An exposed phenylalanine, sitting in a loop just past the end of a helix, is the most distinctive feature of this site on YhcG from Salmonella enterica. Helices beside it offer a mix of greasy, polar and positively charged side chains. The binder is a nanobody, which meets the target mainly through its three variable loops, CDR1, CDR2 and CDR3. No binding was measured here: the structures and the outcomes alike come from a predictive model.

Target sequence, YhcG: MTNPTLAPQSDEYQQIHDGIIRLVDTARTETVRSINAIMTATYWEIGRRIVEFEQGGEARAAYGTQLIERLSVDLSQRYKRGFSTRNLWQIRTFYLCFQHIEIPQTLSDRRLRSLE

Starting nanobody: EVQLVESGGGVVQPGGSLRLSCAASGSTFSDVPTAWYRQAPGKQRELVALIMFNGSAASADSVKGRFTISRVNAKDTVYLQMNSLRPEDTALYYCYMVSEGGGRPLEYWGQGTLVTVSS

Predicted structure:
């Protein structure tokens, strides 16, 4: 006895099956990419704000290392992880080395534009 | 005397795939911001993908959905997986790593690995 859906399972079923799989895989991948792009742009913007604060006058320049250390304490109390002194120095370095690139526009996520 | 060593470039047909690798020699880099750039003849160097210290990774719009950057910390190696390659992806691909050097950024560039996409 042949399977009543054999012909659709041969060609027609595989087309809808593969199409649905591609659709679901694409949606999952885009969701992860969007979250990663938002966080990358957020780190760039944090770095920008730190550097511009440091450059905002002689009194602010005197903060130097103390700014990052204070931010690390306060942000770690609020967010628990991700804002160690080392990470904030890396965030600052990230902006300095990538400040010539419009990270939100280069990474092409429309939601990243609202962070500017 | 830190050197970045890229590998994995070559000649591939359109629609093909390649995986580029980047490893630091002379020092171990853990969780540093790392990027891939490319430069085609007669064009300016452009960002392709980057990965942050915490593993957050993103690709430029020009390669979105086709190229993926990743890192394997146990190997101190960063990868660029390139799928669905097109002739316009032909370029010299560079690895770029940055390190915080006590207030001054330390930047490292590889020598590049050539990718040619042609039939």
């Amino acid at each position: 006895m042949t399977n009543p859906t054999l012909a659709p399972q041969s060609d027609e079923y595989q087309q809808i099956h593969d199409g649905i799989i591609r659709l679901v895989d694409t949606a999952r991948t885009e969701t992860v990419r969007s979250i990663n792009a938002i966080m990358t742009a957020t780190y760039w913007e944090i770095g920008r704000r730190i550097v511009e604060f440091e450059q905002g006058g002689e009194a602010r320049a005197a903060y130097g290392t103390q700014l990052i250390e204070r931010l690390s304490v306060d942000l770690s109390q609020r967010y628990k992880r991700g804002f160690s002194t080392r990470n904030l120095w890396q965030i600052r370095t990230f902006y300095l080395c990538f400040q010539h690139i419009e990270i939100p526009q280069t990474l092409s996520d429309r939601r990243l534009r609202s962070l500017e | 005397e830190v050197q970045l060593v890229e590998s994995g470039g070559g000649v591939v047909q359109p629609g093909g795939s390649l995986r580029l690798s980047c490893a630091a020699s002379g020092s171990t880099f853990s969780d540093v911001p790392t990027a891939w750039y490319r430069q085609a003849p007669g064009k300016q160097r452009e960002l392709v993908a980057l990965i942050m210290f915490n593993g957050s990774a993103a690709s430029a719009d020009s390669v979105k959905g086709r190229f993926t950057i990743s890192r394997v910390n146990a190997k101190d190696t960063v990868y660029l997986q390139m799928n669905s390659l097109r002739p316009e992806d032909t370029a010299l691909y560079y690895c770029y790593m940055v390190s915080e050097g006590g207030g001054r950024p330390l930047e490292y560039w590889g020598q590049g690995t050539l990718v040619t996409v042609s039939s």

Numbering runs sequentially along each chain, so it differs from the usual antibody schemes. That phenylalanine is the target's Phe98, and in the starting design the nanobody's Ala35, Tyr37 and Tyr96 pack against it. Each mutant below is compared with the incumbent, the best design so far.

What happens with leucine in place of Asp31 in CDR1, asparagine in place of Phe53 in CDR2, and glutamate in place of Ser99 in CDR3? Prediction: the mutant binds worse, and the incumbent stays. Phe53 packs against the target's Tyr43, Asn87, Gln90 and Ile91, but Asn53 keeps only Gln90. The backbone hydrogen bond from residue 31 to Gln90 also goes, and Glu99 finds no steady partner. The smaller, polar Asn53 probably fills this greasy patch less well, though the three mutations can't be separated.

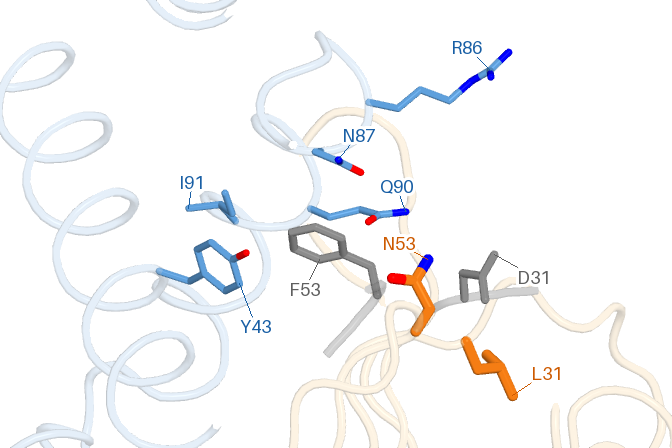
Asparagine in place of Phe53 and leucine in place of Asp31, with the old side chains gray, the new ones orange and the target's Tyr43, Arg86, Asn87, Gln90 and Ile91 blue. Only one of the repeated predictions is pictured each time, with dashes for its possible hydrogen bonds; the text counts only contacts that most of the models share.

Can lysine replace Ala35 in CDR1 while isoleucine replaces Val98 in CDR3? Prediction: this pair destabilizes the complex badly, so neither mutation is kept. In the incumbent, Ala35 lies against the target's Phe98, and Val98 against Thr93 and Cys97. The mutant's placement is too uncertain to read new contacts. A long, charged lysine is likely a poor match for Phe98, but the share owed to Ile98 is unknown.

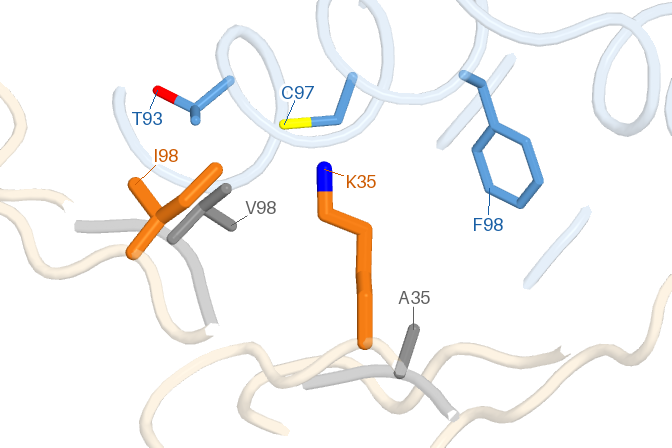
Isoleucine in place of Val98 and lysine in place of Ala35, near the target's Thr93, Cys97 and Phe98.

How does the nanobody fare with glycine in place of Phe53, aspartate in place of Ser56 (both CDR2) and leucine in place of Tyr96 in CDR3? Prediction: a loss, and the incumbent stands. Phe53 covers Tyr43, Asn87, Gln90 and Ile91 on the target; Tyr96 covers Phe98; Ser56 makes only light contact. Glycine has no side chain to cover anything, which may explain part of the loss. The model settles on no reliable new arrangement.

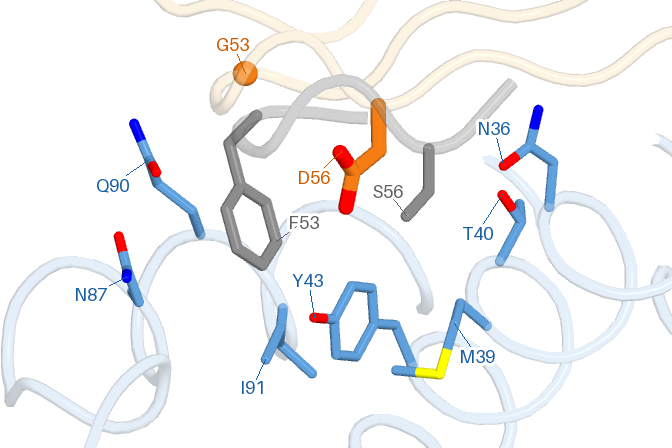
Glycine in place of Phe53 and aspartate in place of Ser56, near the target's Asn36, Met39, Thr40, Tyr43, Asn87, Gln90 and Ile91.

Do serine in place of Phe53 and glutamate in place of Tyr96 suit the site any better? Prediction: the mutant is much less likely to bind, by the model, and is dropped. Two aromatic side chains disappear together, one from the Tyr43, Asn87, Gln90 and Ile91 patch and one from the target's Phe98. Small or charged replacements plausibly give these surfaces too little greasy cover. The predicted pose is again too doubtful to show what replaces them.

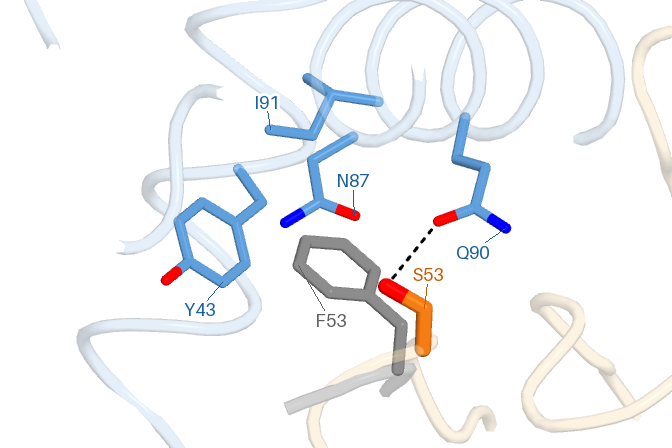
Serine in place of Phe53, near the target's Tyr43, Asn87, Gln90 and Ile91.

What if tyrosine replaces Ser59, at the end of CDR2, and alanine replaces Tyr96? Prediction: the mutant binds worse, leaving the incumbent in place. Ser59 only grazes the target's Thr106 and Leu107, whereas Tyr96 packs on Phe98. Alanine is much smaller and lacks the aromatic ring, a likely handicap there. With no dependable pose, the effect of Tyr59 stays open.

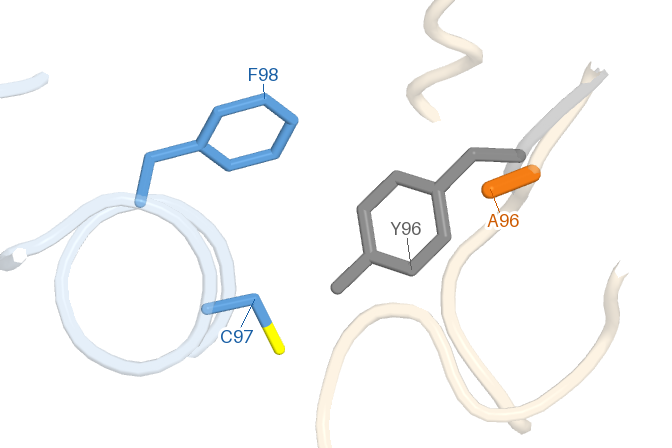
Alanine in place of Tyr96, laid onto the earlier design's pose, near the target's Cys97 and Phe98.

Could valine stand in for Phe53 if arginine also replaces Glu100 in CDR3? Prediction: it is a losing combination, and the incumbent is unchanged. Val53 still touches the target's Gln90 but gives up Tyr43, Asn87 and Ile91, while Arg100 leaves Trp89 and just grazes Thr93. Some contacts appear in CDR2, including a hydrogen bond from Asn54 to Asn87, yet the backbone hydrogen bond from Asp31 to Gln90 is lost. Valine's smaller size may be the handicap at position 53.

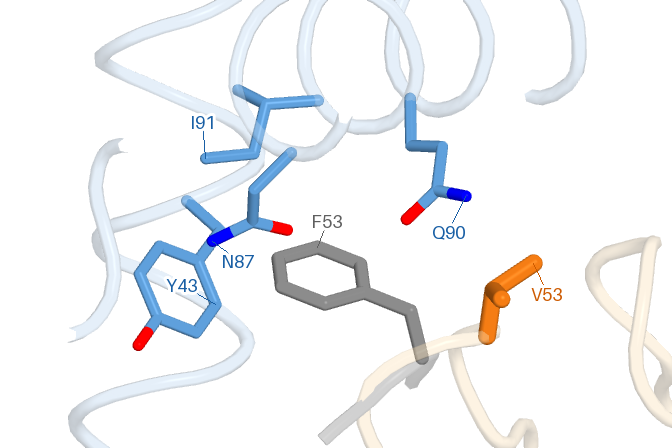
Valine in place of Phe53, near the target's Tyr43, Asn87, Gln90 and Ile91.

Would glycine in place of Phe53 do better beside methionine in place of Ala57 and tyrosine in place of Ser59, all in CDR2? Prediction: far worse binding, so the incumbent remains. Phe53's broad contact is removed, while Ala57 and Ser59 had only light contact with the target to begin with. Two bulkier neighbors evidently don't make up for it in the model. Their new positions can't be trusted, so their individual effects are unclear.

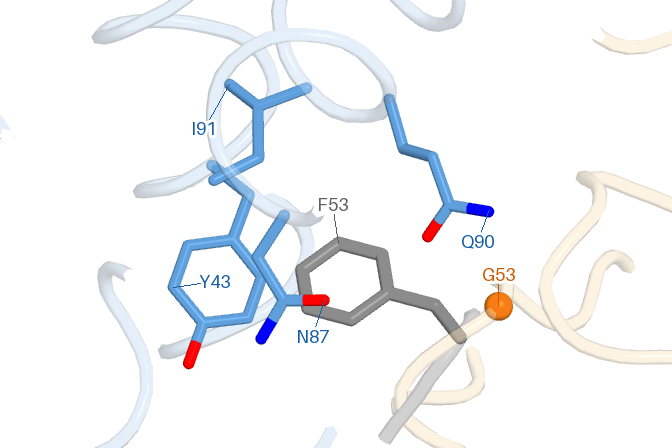
Glycine in place of Phe53, near the target's Tyr43, Asn87, Gln90 and Ile91.

Is methionine, which is large and greasy, a workable substitute for Phe53 when aspartate replaces Pro33 in CDR1 and valine replaces Pro105 in CDR3? Prediction: this mutant destabilizes the complex strongly, and all three mutations are set aside. Pro105 packs on the target's Thr93, Leu96 and Cys97, and Pro33 lies close to Gln90. Methionine keeps the grease but not the aromatic ring. No credible pose emerges, so the blame can't be divided.

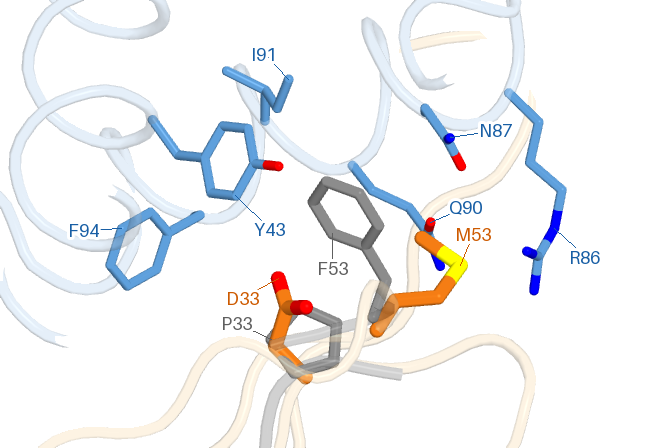
Methionine in place of Phe53 and aspartate in place of Pro33, laid onto the earlier design's pose, near the target's Tyr43, Arg86, Asn87, Gln90, Ile91 and Phe94.

What do two greasy mutations in CDR2 do: leucine in place of Met52 and phenylalanine in place of Ala58? Prediction: the mutant binds better and becomes the incumbent, carrying both forward. Leu52 keeps Met52's contacts with the target's Tyr43 and Phe94, and Phe58 still packs on Leu107. Nearby, Leu50 trades Thr40 for Phe98. The larger, aromatic Phe58 may add greasy cover, but the pair was only tested together.

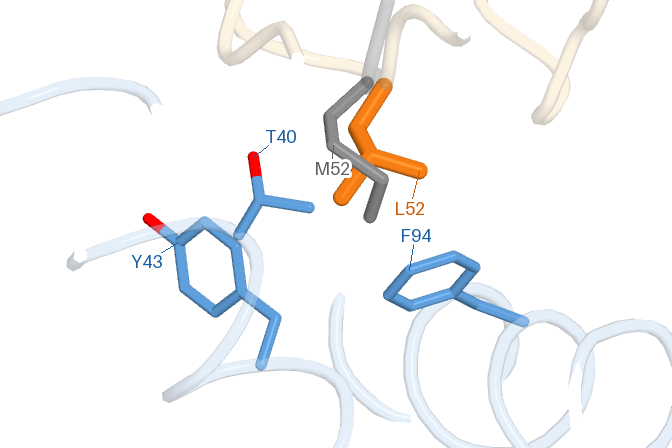
Leucine in place of Met52, near the target's Thr40, Tyr43 and Phe94.

From this new incumbent, can aspartate replace Asn54 in CDR2 and alanine replace Val98 in CDR3? Prediction: a gain, and both mutations are carried forward. Asp54 preserves the hydrogen bond and packing with the target's Tyr43. Ala98 stays on Cys97 but loses Thr93, and a few neighboring contacts go too. The contact changes alone don't explain the improvement.

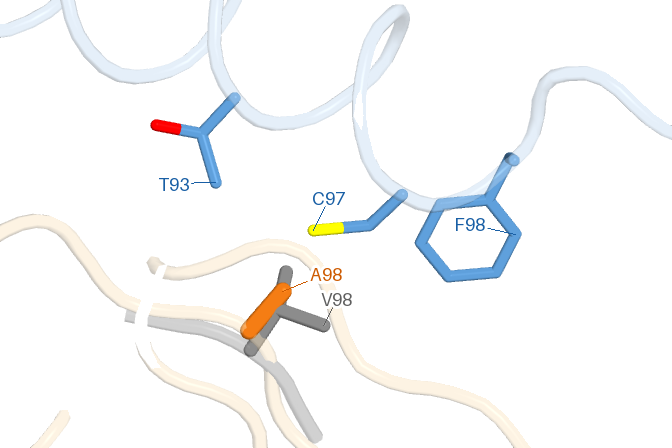
Alanine in place of Val98, near the target's Thr93, Cys97 and Phe98.

How about glycine in place of Asp31 and asparagine in place of Val32, both in CDR1, with isoleucine in place of Ser56 in CDR2? Prediction: the model again favors the mutant, which takes over as incumbent with all three mutations. Asn32 gains a hydrogen bond to the target's Gln90, while Gly31 no longer makes its backbone one. Ile56 turns a light touch into packing on Asn36, Met39, Thr40 and Tyr43. A larger, greasier side chain probably suits that surface, though its share of the gain is unknown.

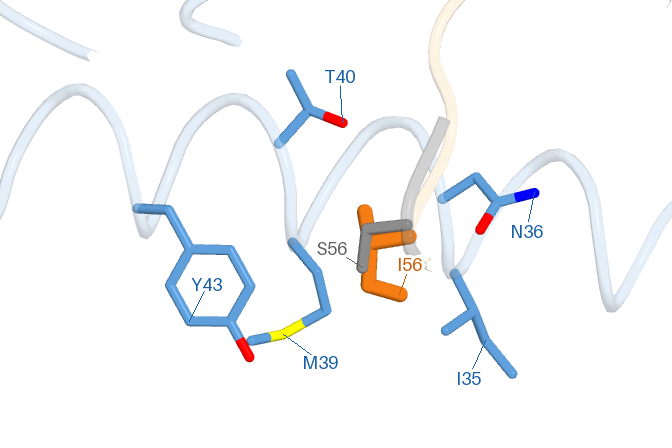
Isoleucine in place of Ser56, near the target's Ile35, Asn36, Met39, Thr40 and Tyr43.

With that background, does leucine in place of Tyr96 work alongside glutamine in place of Ala98? Prediction: much worse binding, and the incumbent holds. Leu96 only skims the target's Phe98, where Tyr96 packed, while Gln98 keeps Cys97. In CDR1, the hydrogen bonds from Ser30 to Arg86 and Asn32 to Gln90 vanish. Losing the aromatic ring facing Phe98 is a plausible contributor.

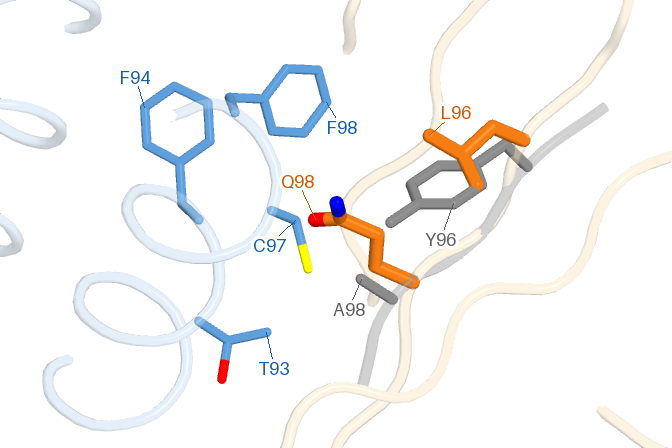
Glutamine in place of Ala98 and leucine in place of Tyr96, near the target's Thr93, Phe94, Cys97 and Phe98.

Can the nanobody take serine in place of Gly31 and phenylalanine in place of Pro105? Prediction: the mutant is far less likely to bind, by the model, so the incumbent survives. Yet Phe105 keeps Pro105's contacts with Thr93, Leu96 and Cys97, Ser31 packs on Gln90, and Glu100 gains a salt bridge with the target's Arg92. Against that, the Ser30 hydrogen bond to Arg86 is gone. Contacts alone don't account for so large a drop.

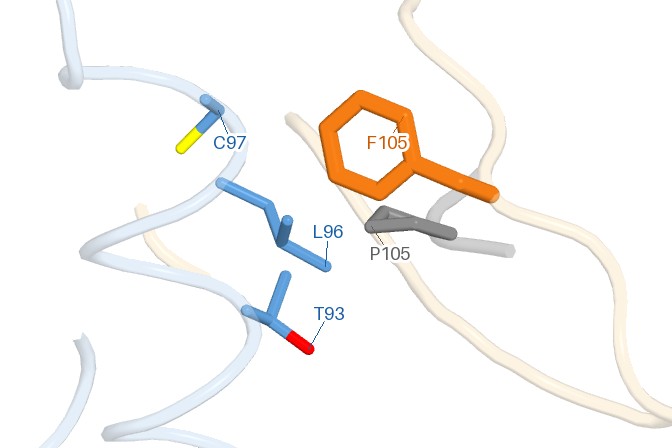
Phenylalanine in place of Pro105, near the target's Thr93, Leu96 and Cys97.

What follows from lysine in place of Leu52 and proline in place of Glu100? Prediction: a large loss, with neither mutation adopted. Lys52 still reaches the target's Tyr43 and Phe94 and adds a hydrogen bond to Thr40; Pro100 keeps Trp89 and adds Gln90. But the nanobody's pose shifts, and Asp54 loses its hydrogen bond to Tyr43. A charged lysine may sit uneasily among greasy neighbors.

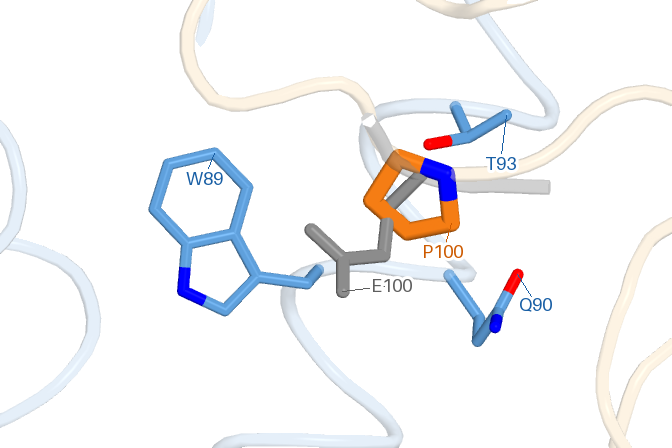
Proline in place of Glu100, near the target's Trp89, Gln90 and Thr93.

Do leucine in place of Gly31, glutamate in place of Phe53 and valine in place of Asp54 make a better set? Prediction: the complex is heavily destabilized, and the incumbent stays put. Glu53 swaps packing on Tyr43, Asn87 and Ile91 for a backbone hydrogen bond to Gln90. Val54 still packs on the target's Tyr43 but, having no polar group in its side chain, can't keep Asp54's hydrogen bond. Either loss could matter.

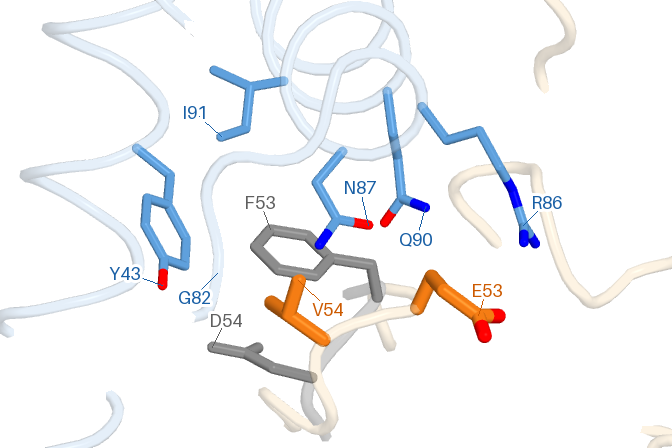
Glutamate in place of Phe53 and valine in place of Asp54, near the target's Tyr43, Gly82, Arg86, Asn87, Gln90 and Ile91.

Does CDR3 need its Gly102 and Glu107, or will asparagine and glycine, respectively, serve? Prediction: binding is about the same, so the incumbent is retained. Glu107's packing on the target's Cys97 disappears, and Glu100 and Pro105 lose contacts as well. Phe53 and Tyr96 pick up new ones, which may offset the losses.

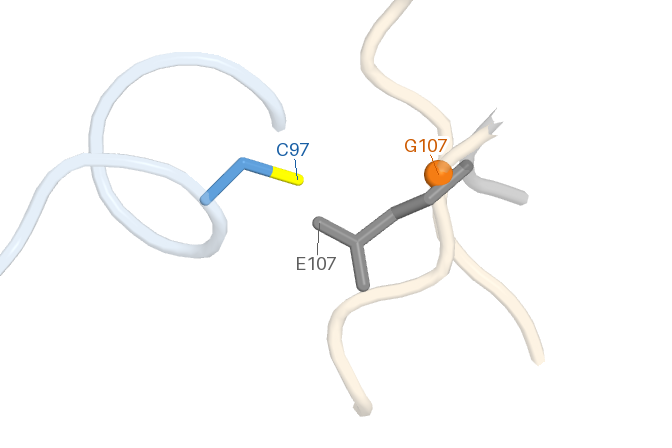
Glycine in place of Glu107, near the target's Cys97.

Finally, what do arginine in place of Ser30, threonine in place of Ile56 and lysine in place of Ser99 change? Prediction: next to nothing overall, and the incumbent is kept. Thr56 still packs on the target's Asn36, Met39 and Thr40 but loses Tyr43. Arg30 gives up the backbone hydrogen bond to Arg86, and Lys99 merely brushes Thr93, as serine did. Threonine's moderate size may be enough to hold most of the contact at position 56.

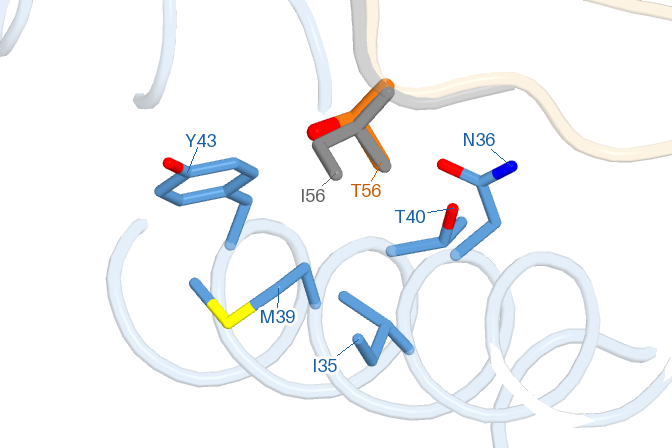
Threonine in place of Ile56, near the target's Ile35, Asn36, Met39, Thr40 and Tyr43.

The best design is therefore the incumbent carrying Gly31, Asn32, Leu52, Asp54, Ile56, Phe58 and Ala98. It is predicted to bind far better than the starting nanobody, with moderate confidence in its interface.

Final nanobody: EVQLVESGGGVVQPGGSLRLSCAASGSTFSGNPTAWYRQAPGKQRELVALILFDGIAFSADSVKGRFTISRVNAKDTVYLQMNSLRPEDTALYYCYMASEGGGRPLEYWGQGTLVTVSS

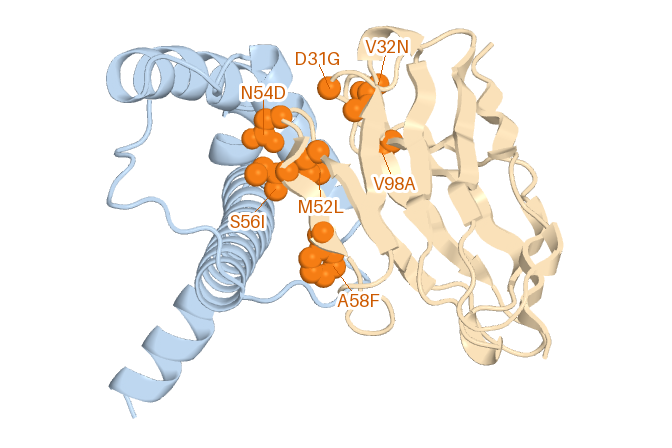
The whole final complex, with the target pale blue, the nanobody pale orange and the side chains that differ from the start shown as orange spheres.

What does this target want from a binder? The predictions favor an aromatic side chain at position 53, over the target's Tyr43, Asn87 and Ile91, and another at 96, against Phe98. Every replacement tried at either position came with a loss, though always alongside other mutations. In CDR2, they favor greasy leucine at 52 and phenylalanine at 58, a hydrogen-bonding side chain at 54 for Tyr43, and isoleucine at 56, where threonine did about as well in company. In CDR3, small alanine at 98 and proline at 105 belong to the best design, and Glu107 looks dispensable. Asn32 adds a polar contact with Gln90. The combinations to be wary of put lysine at 35 or 52, or polar, charged or undersized residues at 53 and 96. Since no mutation was tested alone, these are leanings of the model, not settled rules.